The starting design was an 83-residue minibinder, two helices joined by a loop, set against the Activator of Hsp90 ATPase homologue 1/2-like C-terminal domain-containing protein.

Target: MSTRAAGTRTSHGALELRRTFSQSPSELWSYLVNSKRLALWFGTYSGDPDSEAVDVVLLAEEGEPSEQVEILECDPQALVLKVRTGEGEGSWQLELQVHTDGAGSELIFQMPGLVPSMAGSVGPGWEYYLDRLTAAVSGGDVGTIDFEKDYYPALSEYYEQLFQAK

Starting design: SKEEIEELLKIVKRLYYYFERELEEFEKAQKEESEERAKGNSEGGRKGKPKFFRRMRVYRRLFAILKLLEKAIEELEEALKSL

Predicted starting complex, target first:
Amino acid sequence: MSTRAAGTRTSHGALELRRTFSQSPSELWSYLVNSKRLALWFGTYSGDPDSEAVDVVLLAEEGEPSEQVEILECDPQALVLKVRTGEGEGSWQLELQVHTDGAGSELIFQMPGLVPSMAGSVGPGWEYYLDRLTAAVSGGDVGTIDFEKDYYPALSEYYEQLFQAK
Amino acid sequence: SKEEIEELLKIVKRLYYYFERELEEFEKAQKEESEERAKGNSEGGRKGKPKFFRRMRVYRRLFAILKLLEKAIEELEEALKSL
Repeated sequence: MSTRAAGTRTSHGALELRRTFSQSPSELWSYLVNSKRLALWFGTYSGDPDSEAVDVVLLAEEGEPSEQVEILECDPQALVLKVRTGEGEGSWQLELQVHTDGAGSELIFQMPGLVPSMAGSVGPGWEYYLDRLTAAVSGGDVGTIDFEKDYYPALSEYYEQLFQAK
Repeated sequence: SKEEIEELLKIVKRLYYYFERELEEFEKAQKEESEERAKGNSEGGRKGKPKFFRRMRVYRRLFAILKLLEKAIEELEEALKSL
């Protein structure tokens, strides 16, 4: 399990994280949209993923809070998932895409609109969750991944510097 | 009047500064808390679950306030240009 930061900024300033997998694109996709598989690394929901919004119980978080997640796009043919959390000026969007990578697959995670002053908090958080995803997909032990020891604030300086570049 | 708009602009800019500082202090406190929890984990304590989304909720609310203040500053500056 890597604790080194790997995130980048897109040309439009979005946070971007990539992970590669030996599993097929459709297998990887199922860990983003199937509630049982999502629960292995992130959280669980009930209802139809084609709904306009779902309530996700965040199983990996203290207190297992519920977060309402608006589904902006869920395209199982293009393997694109776009969601939004929050409302109004405080909302933010997450964009995920899965595509073929050699004999396996690649996940591209993007978060536009990240304010530079919060990059040191947000970047490590998504590194943590994507490493949990990687462990879940590969049959590894998600429970060995330690947020406070290996991610936050250990990776904060990397993201602070990444977002301070003009 | 021009003087009244200039005074409002000073007030809104001061509020923007105070909320920006509040966000910085919040982040500093969260880093210190996480470092303390990491010490407990290493000393054989049970690993706690993160509060990442709770921090993100606070971040989203403070960010929303900063965006509204930023818009107010822009509108006041445009009003001054009209005078």

The binder's first helix lay along target E148, Y152 and P153, and its loop followed the acidic stretch around target E62. From the second helix, F52 and F53 reached into a hydrophobic pocket lined by target W126 and Y129. All structures and outcomes here came from computed models of the complex and their scoring, not from measurement.

Trial 1 made the binder substitutions L23V+K51M. L23 had only grazed target S117, while K51, in the loop, rested on target E62. Predicted affinity held steady. V23 found no lasting partner and M51 still lay against E62, suggesting that this contact did not need a positive charge.

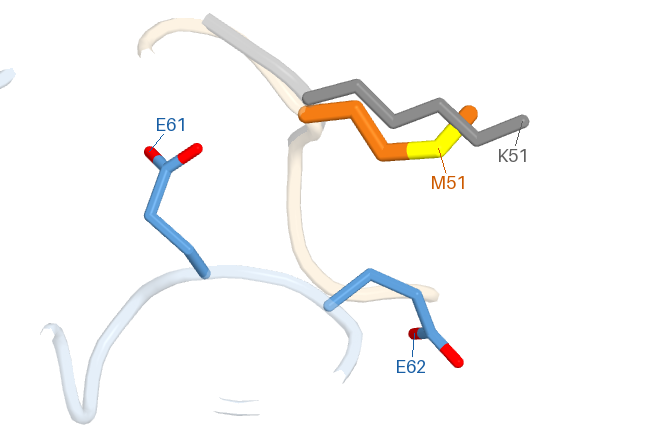
K51M beside target E61 and E62, with the old side chain gray, the new one orange and target residues blue. Only one of the repeated predictions is pictured each time, with dashes for its possible hydrogen bonds; some don't hold up in repeat predictions, and the text doesn't count them.

In trial 2, N41V+M56L replaced a hydrogen-bond partner of target D146 and a second-helix methionine lying on target W92. The pair was expected neither to help nor to hurt. V41 gave up the hydrogen bond, whereas L56 kept W92 and reached target V122, so one hydrophobic side chain apparently stood in for another.

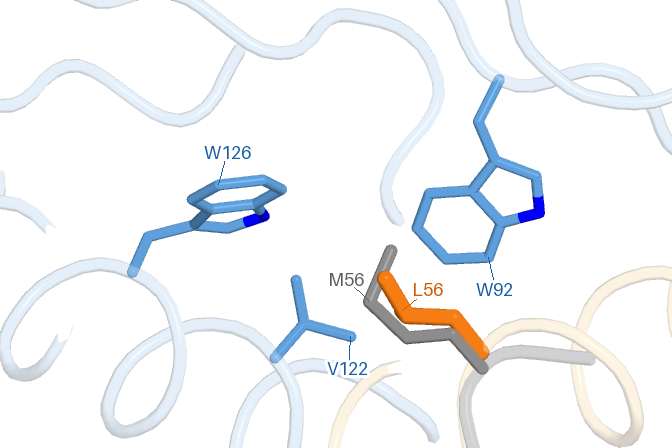
M56L with target W92, V122 and W126.

Trial 3 tested P50L+R60A. P50 had leaned on target Y128 and F147, and R60 had formed a salt bridge with target E67. The result was level with the starting design. L50 added a backbone hydrogen bond to target A60 and packing against target E61 and Y129, while the alanine lost the salt bridge. Gain and loss may have cancelled.

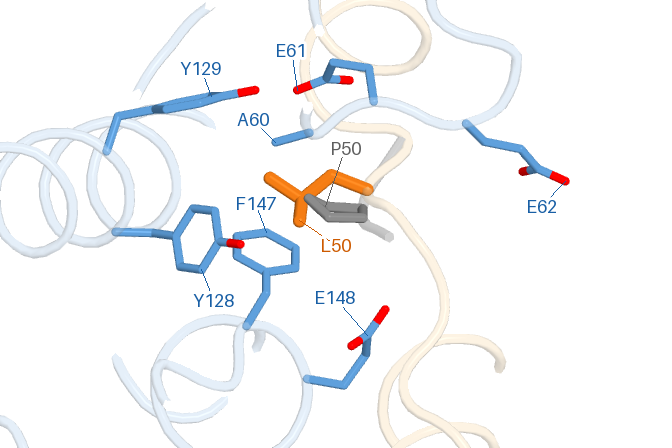
P50L among target A60, E61, E62, Y128, Y129 and F147.

A38E+F63Q, in trial 4, altered residues touching target E148 and K149, and target V115, respectively. Predicted affinity hardly moved. E38 kept the same neighbours and Q63 hydrogen-bonded to target W92, but binder N41 and K47 each lost a hydrogen bond, perhaps offsetting the gain.

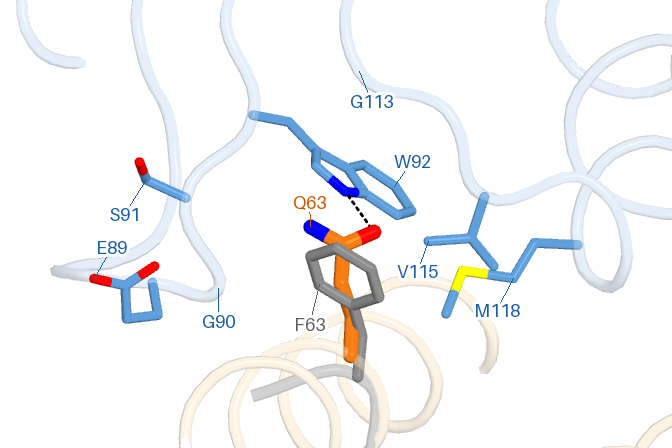
F63Q near target W92, V115 and M118.

Trial 5 brought E27K+N41E to the first helix, where E27 had scarcely reached target Y152 and N41 had bonded to target D146. Predicted affinity rose, and this design became the current lead. K27 donated a hydrogen bond to the backbone of target S117, while E41 sat close to the like charges of target D146 and E148. The lysine's contact looked more favorable, but neither substitution was tested alone, and other first-helix contacts were lost, including the salt bridge from K31 to target E160.

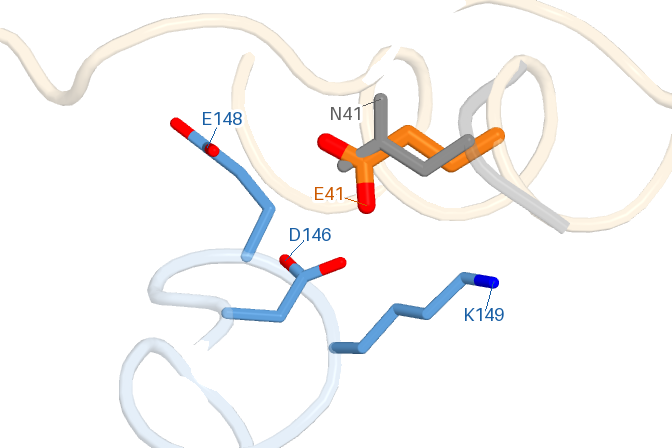
N41E facing target D146, E148 and K149.

Trial 6 applied E41R+P50I to the current lead, changing that glutamate and the proline on target Y128 and F147. The two designs were comparable by the score. R41 formed salt bridges with target D146 and E148, and I50 packed much as leucine had. Binder K47, however, lost its hydrogen bonds to the target backbone, which may have absorbed any benefit.

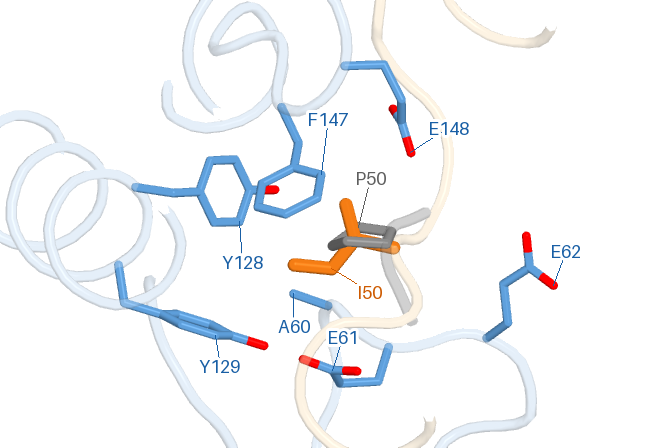
P50I among target A60, E61, E62, Y128, Y129 and F147.

Trial 7 combined K49R+F53Y. K49 had made a salt bridge with target E64, and F53 had nestled among target F42, L58, W126 and Y129. The combination was expected to hurt. R49 preserved the lysine's contacts, whereas Y53 left Y129 and touched target E67. A hydroxyl is costly to bury without a partner, so tyrosine may have suited this pocket poorly.

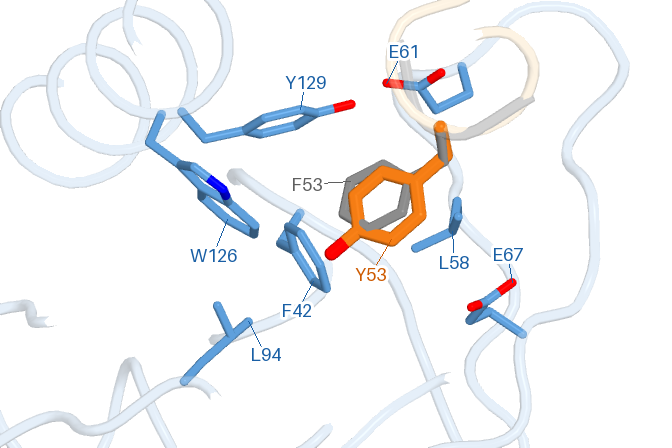
F53Y with target F42, L58, E67, W126 and Y129.

K49R returned in trial 8 as K49R+F52W. In the current lead, F52 was surrounded by target W92, V122, G125, W126, Y129 and F147. Predicted affinity was essentially unchanged. W52 retained those neighbours and hydrogen-bonded to the backbone of target S121, so a larger ring seemed to fit. That R49 was tolerated here also pointed toward F53Y as the previous trial's problem.

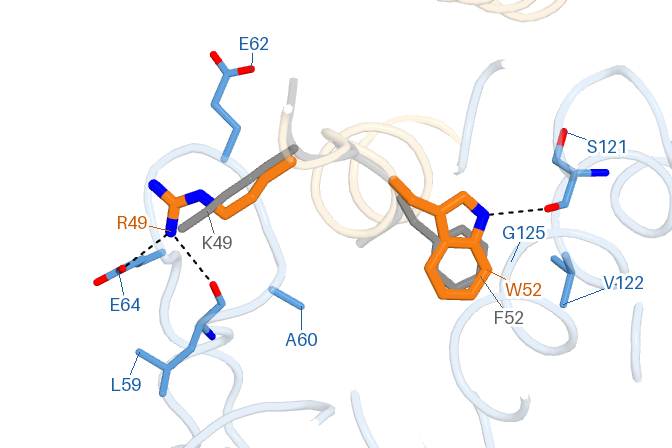
F52W and K49R with target L59, E62, E64, S121, V122 and G125.

Trial 9 introduced Q30M+Y59A. Q30 had just brushed target Y152, and Y59, on the second helix, had rested on target M118. The variant was superior by the score and became the current lead, keeping E27K+N41E. M30 now packed against Y152, and the small A59 still reached M118. Methionine suits an aromatic face, and removing tyrosine may have eased the helix's fit, but the contributions could not be separated.

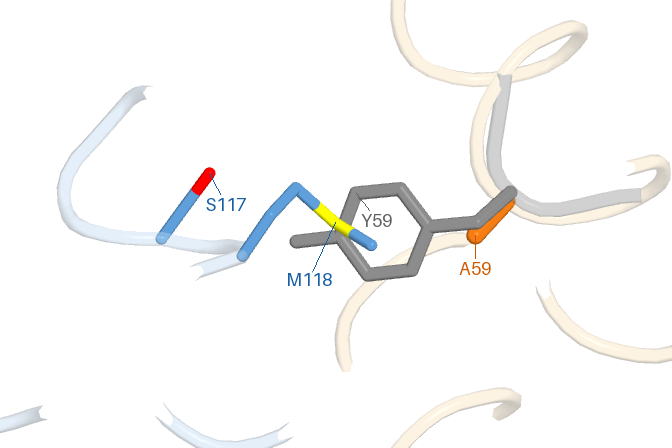
Y59A beside target S117 and M118.

In trial 10, S34A+K51V changed residues lying against target Y152 and E62, respectively. Predicted affinity fell. Both replacements kept those partners, although binder F52 lost touch with target W126. A branched valine might have constrained the loop leading into F52, but the contacts gave no clear explanation.

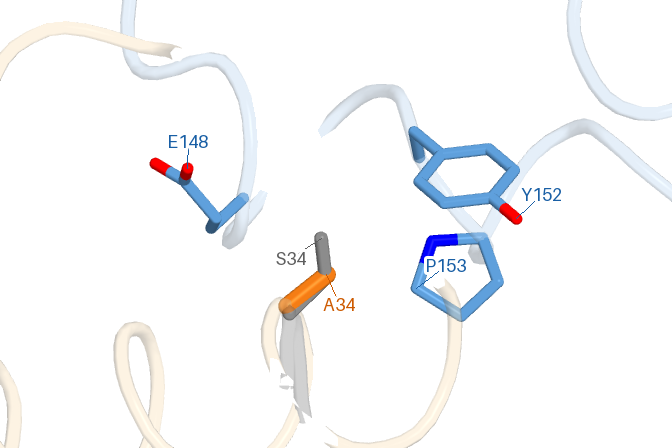
S34A near target E148, Y152 and P153.

Trial 11, F52Y+F53A, changed both rings that met target W126 and Y129. It was inferior by the score. Y52 bonded to the backbone of target S121 but lost target W92, V122, W126 and Y129, while A53 retained only target E61. The likely cost was a pocket left poorly filled.

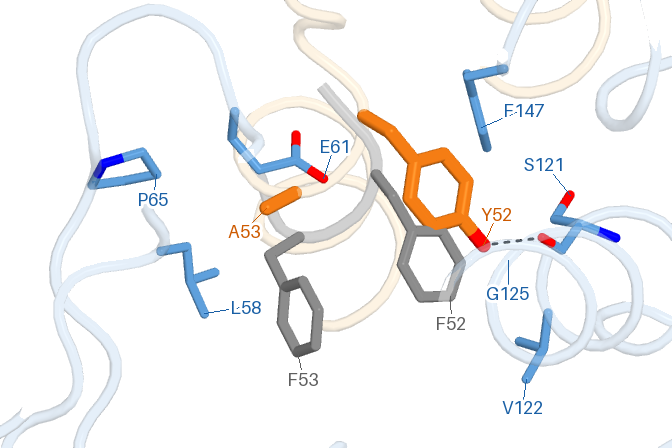
F52Y and F53A with target L58, E61, S121, G125 and F147.

Trial 12 placed K31R+E35I at first-helix positions that both touched target P153. No real effect on binding was predicted. The new side chains stayed on P153, suggesting that this patch accepted charged and nonpolar residues alike.

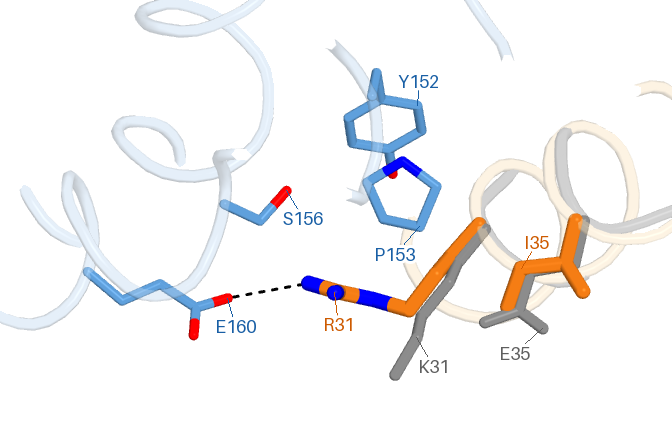
K31R and E35I with target Y152, P153, S156 and E160.

F52M+F63R followed in trial 13, replacing the pocket phenylalanine next to target W92 and the one on target V115. Predicted affinity fell sharply. M52 no longer reached target W92, V122 or F147, while R63 remained on V115. A flexible chain probably filled the pocket less well than a ring, though a charge beside valine could also have contributed.

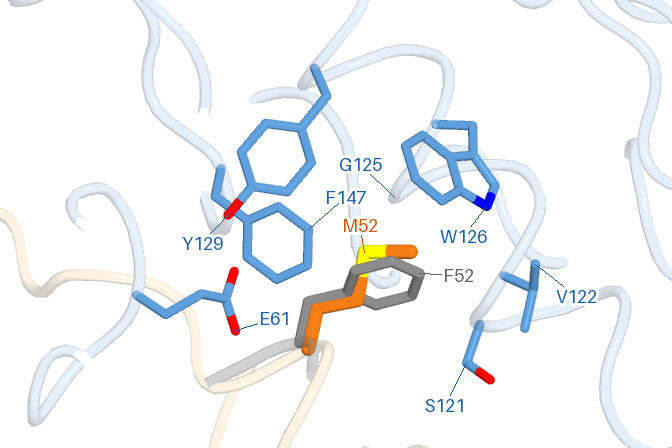
F52M among target V122, G125, W126, Y129 and F147.

Trial 14 paired F53Y+A59E, at the pocket residue near target F42 and the alanine on target M118. These substitutions were expected to hurt. Y53 hydrogen-bonded to target E67 but left target F42, W126 and Y129, and E59 exchanged M118 for a hydrogen bond to target S121. The new polar contacts apparently did not repay the lost hydrophobic packing.

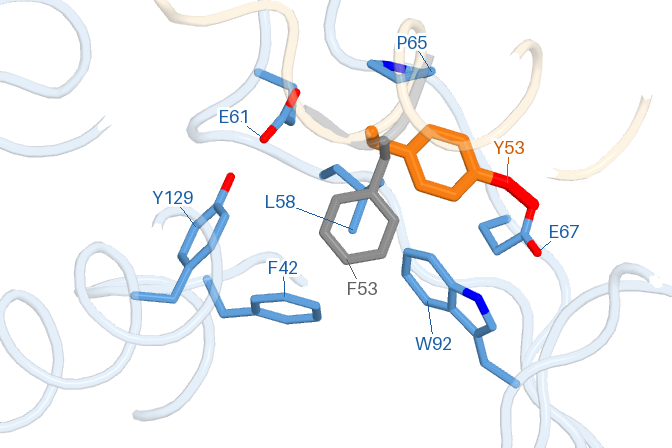
F53Y with target F42, L58, E61, E67 and Y129.

Trial 15 made P50H+F52S, changing the proline on target Y128 and F147 and the ring spanning the pocket from target W92 to F147. The variant was far inferior by the score. H50 gained a hydrogen bond to Y128, but S52 kept only F147 and its backbone bond to target E61. Since other residues had been tolerated at position 50, losing the ring was the likelier cause.

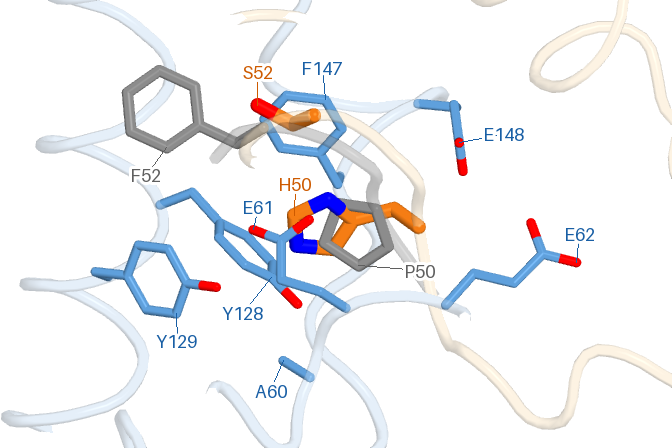
P50H and F52S with target E61, E62, Y128, Y129 and F147.

Trial 16 tested E41R+K49R, at the glutamate near target D146 and E148 and the lysine paired with target E64. Predicted affinity stayed about the same. R41 turned like-charge contacts into salt bridges, and R49 kept its own. Such pairs may have added little because water competes for exposed charges.

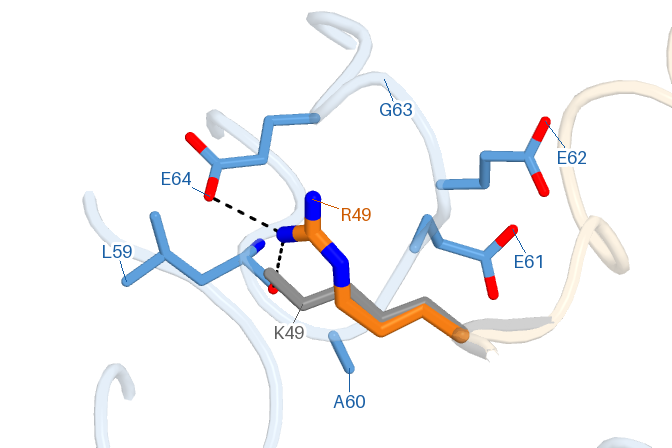
K49R alongside target L59, A60, E61, E62 and E64.

The best design was that of trial 9, carrying E27K+Q30M+N41E+Y59A. It was superior to the start by the score, and its interface was predicted with confidence.

Final design: SKEEIEELLKIVKRLYYYFERELEEFKKAMKEESEERAKGESEGGRKGKPKFFRRMRVARRLFAILKLLEKAIEELEEALKSL

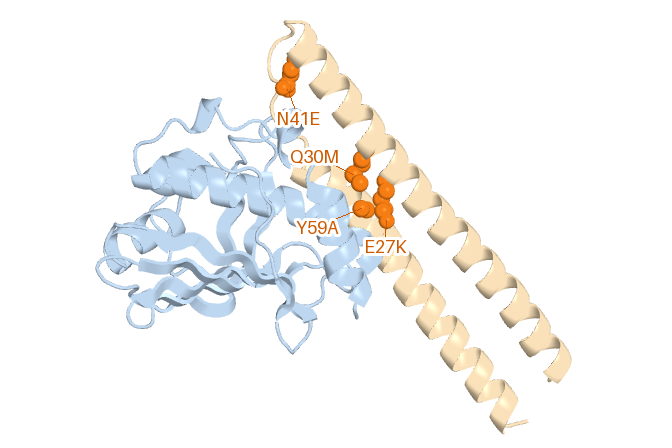
The final complex, with the target pale blue, the binder pale orange and side chains that differ from the start as orange spheres.

For this target, the predictions favored a binder anchored by aromatic side chains in the pocket around target W126 and Y129: phenylalanine or tryptophan at binder position 52, and phenylalanine at 53. Every variant with methionine, serine or tyrosine at 52, or tyrosine or alanine at 53, lost predicted affinity, though each carried a second substitution. Around that core, the models preferred lysine at 27, reaching the target backbone, together with glutamate at 41, and methionine at 30, against target Y152, together with alanine at 59.

Binder positions 31, 35, 41, 49 and 50 accepted alternatives, and extra salt bridges to target D146 and E148 brought no predicted gain. The predictions argued against the S34A+K51V pair and, above all, against giving up aromatic packing in the pocket, even in exchange for new hydrogen bonds.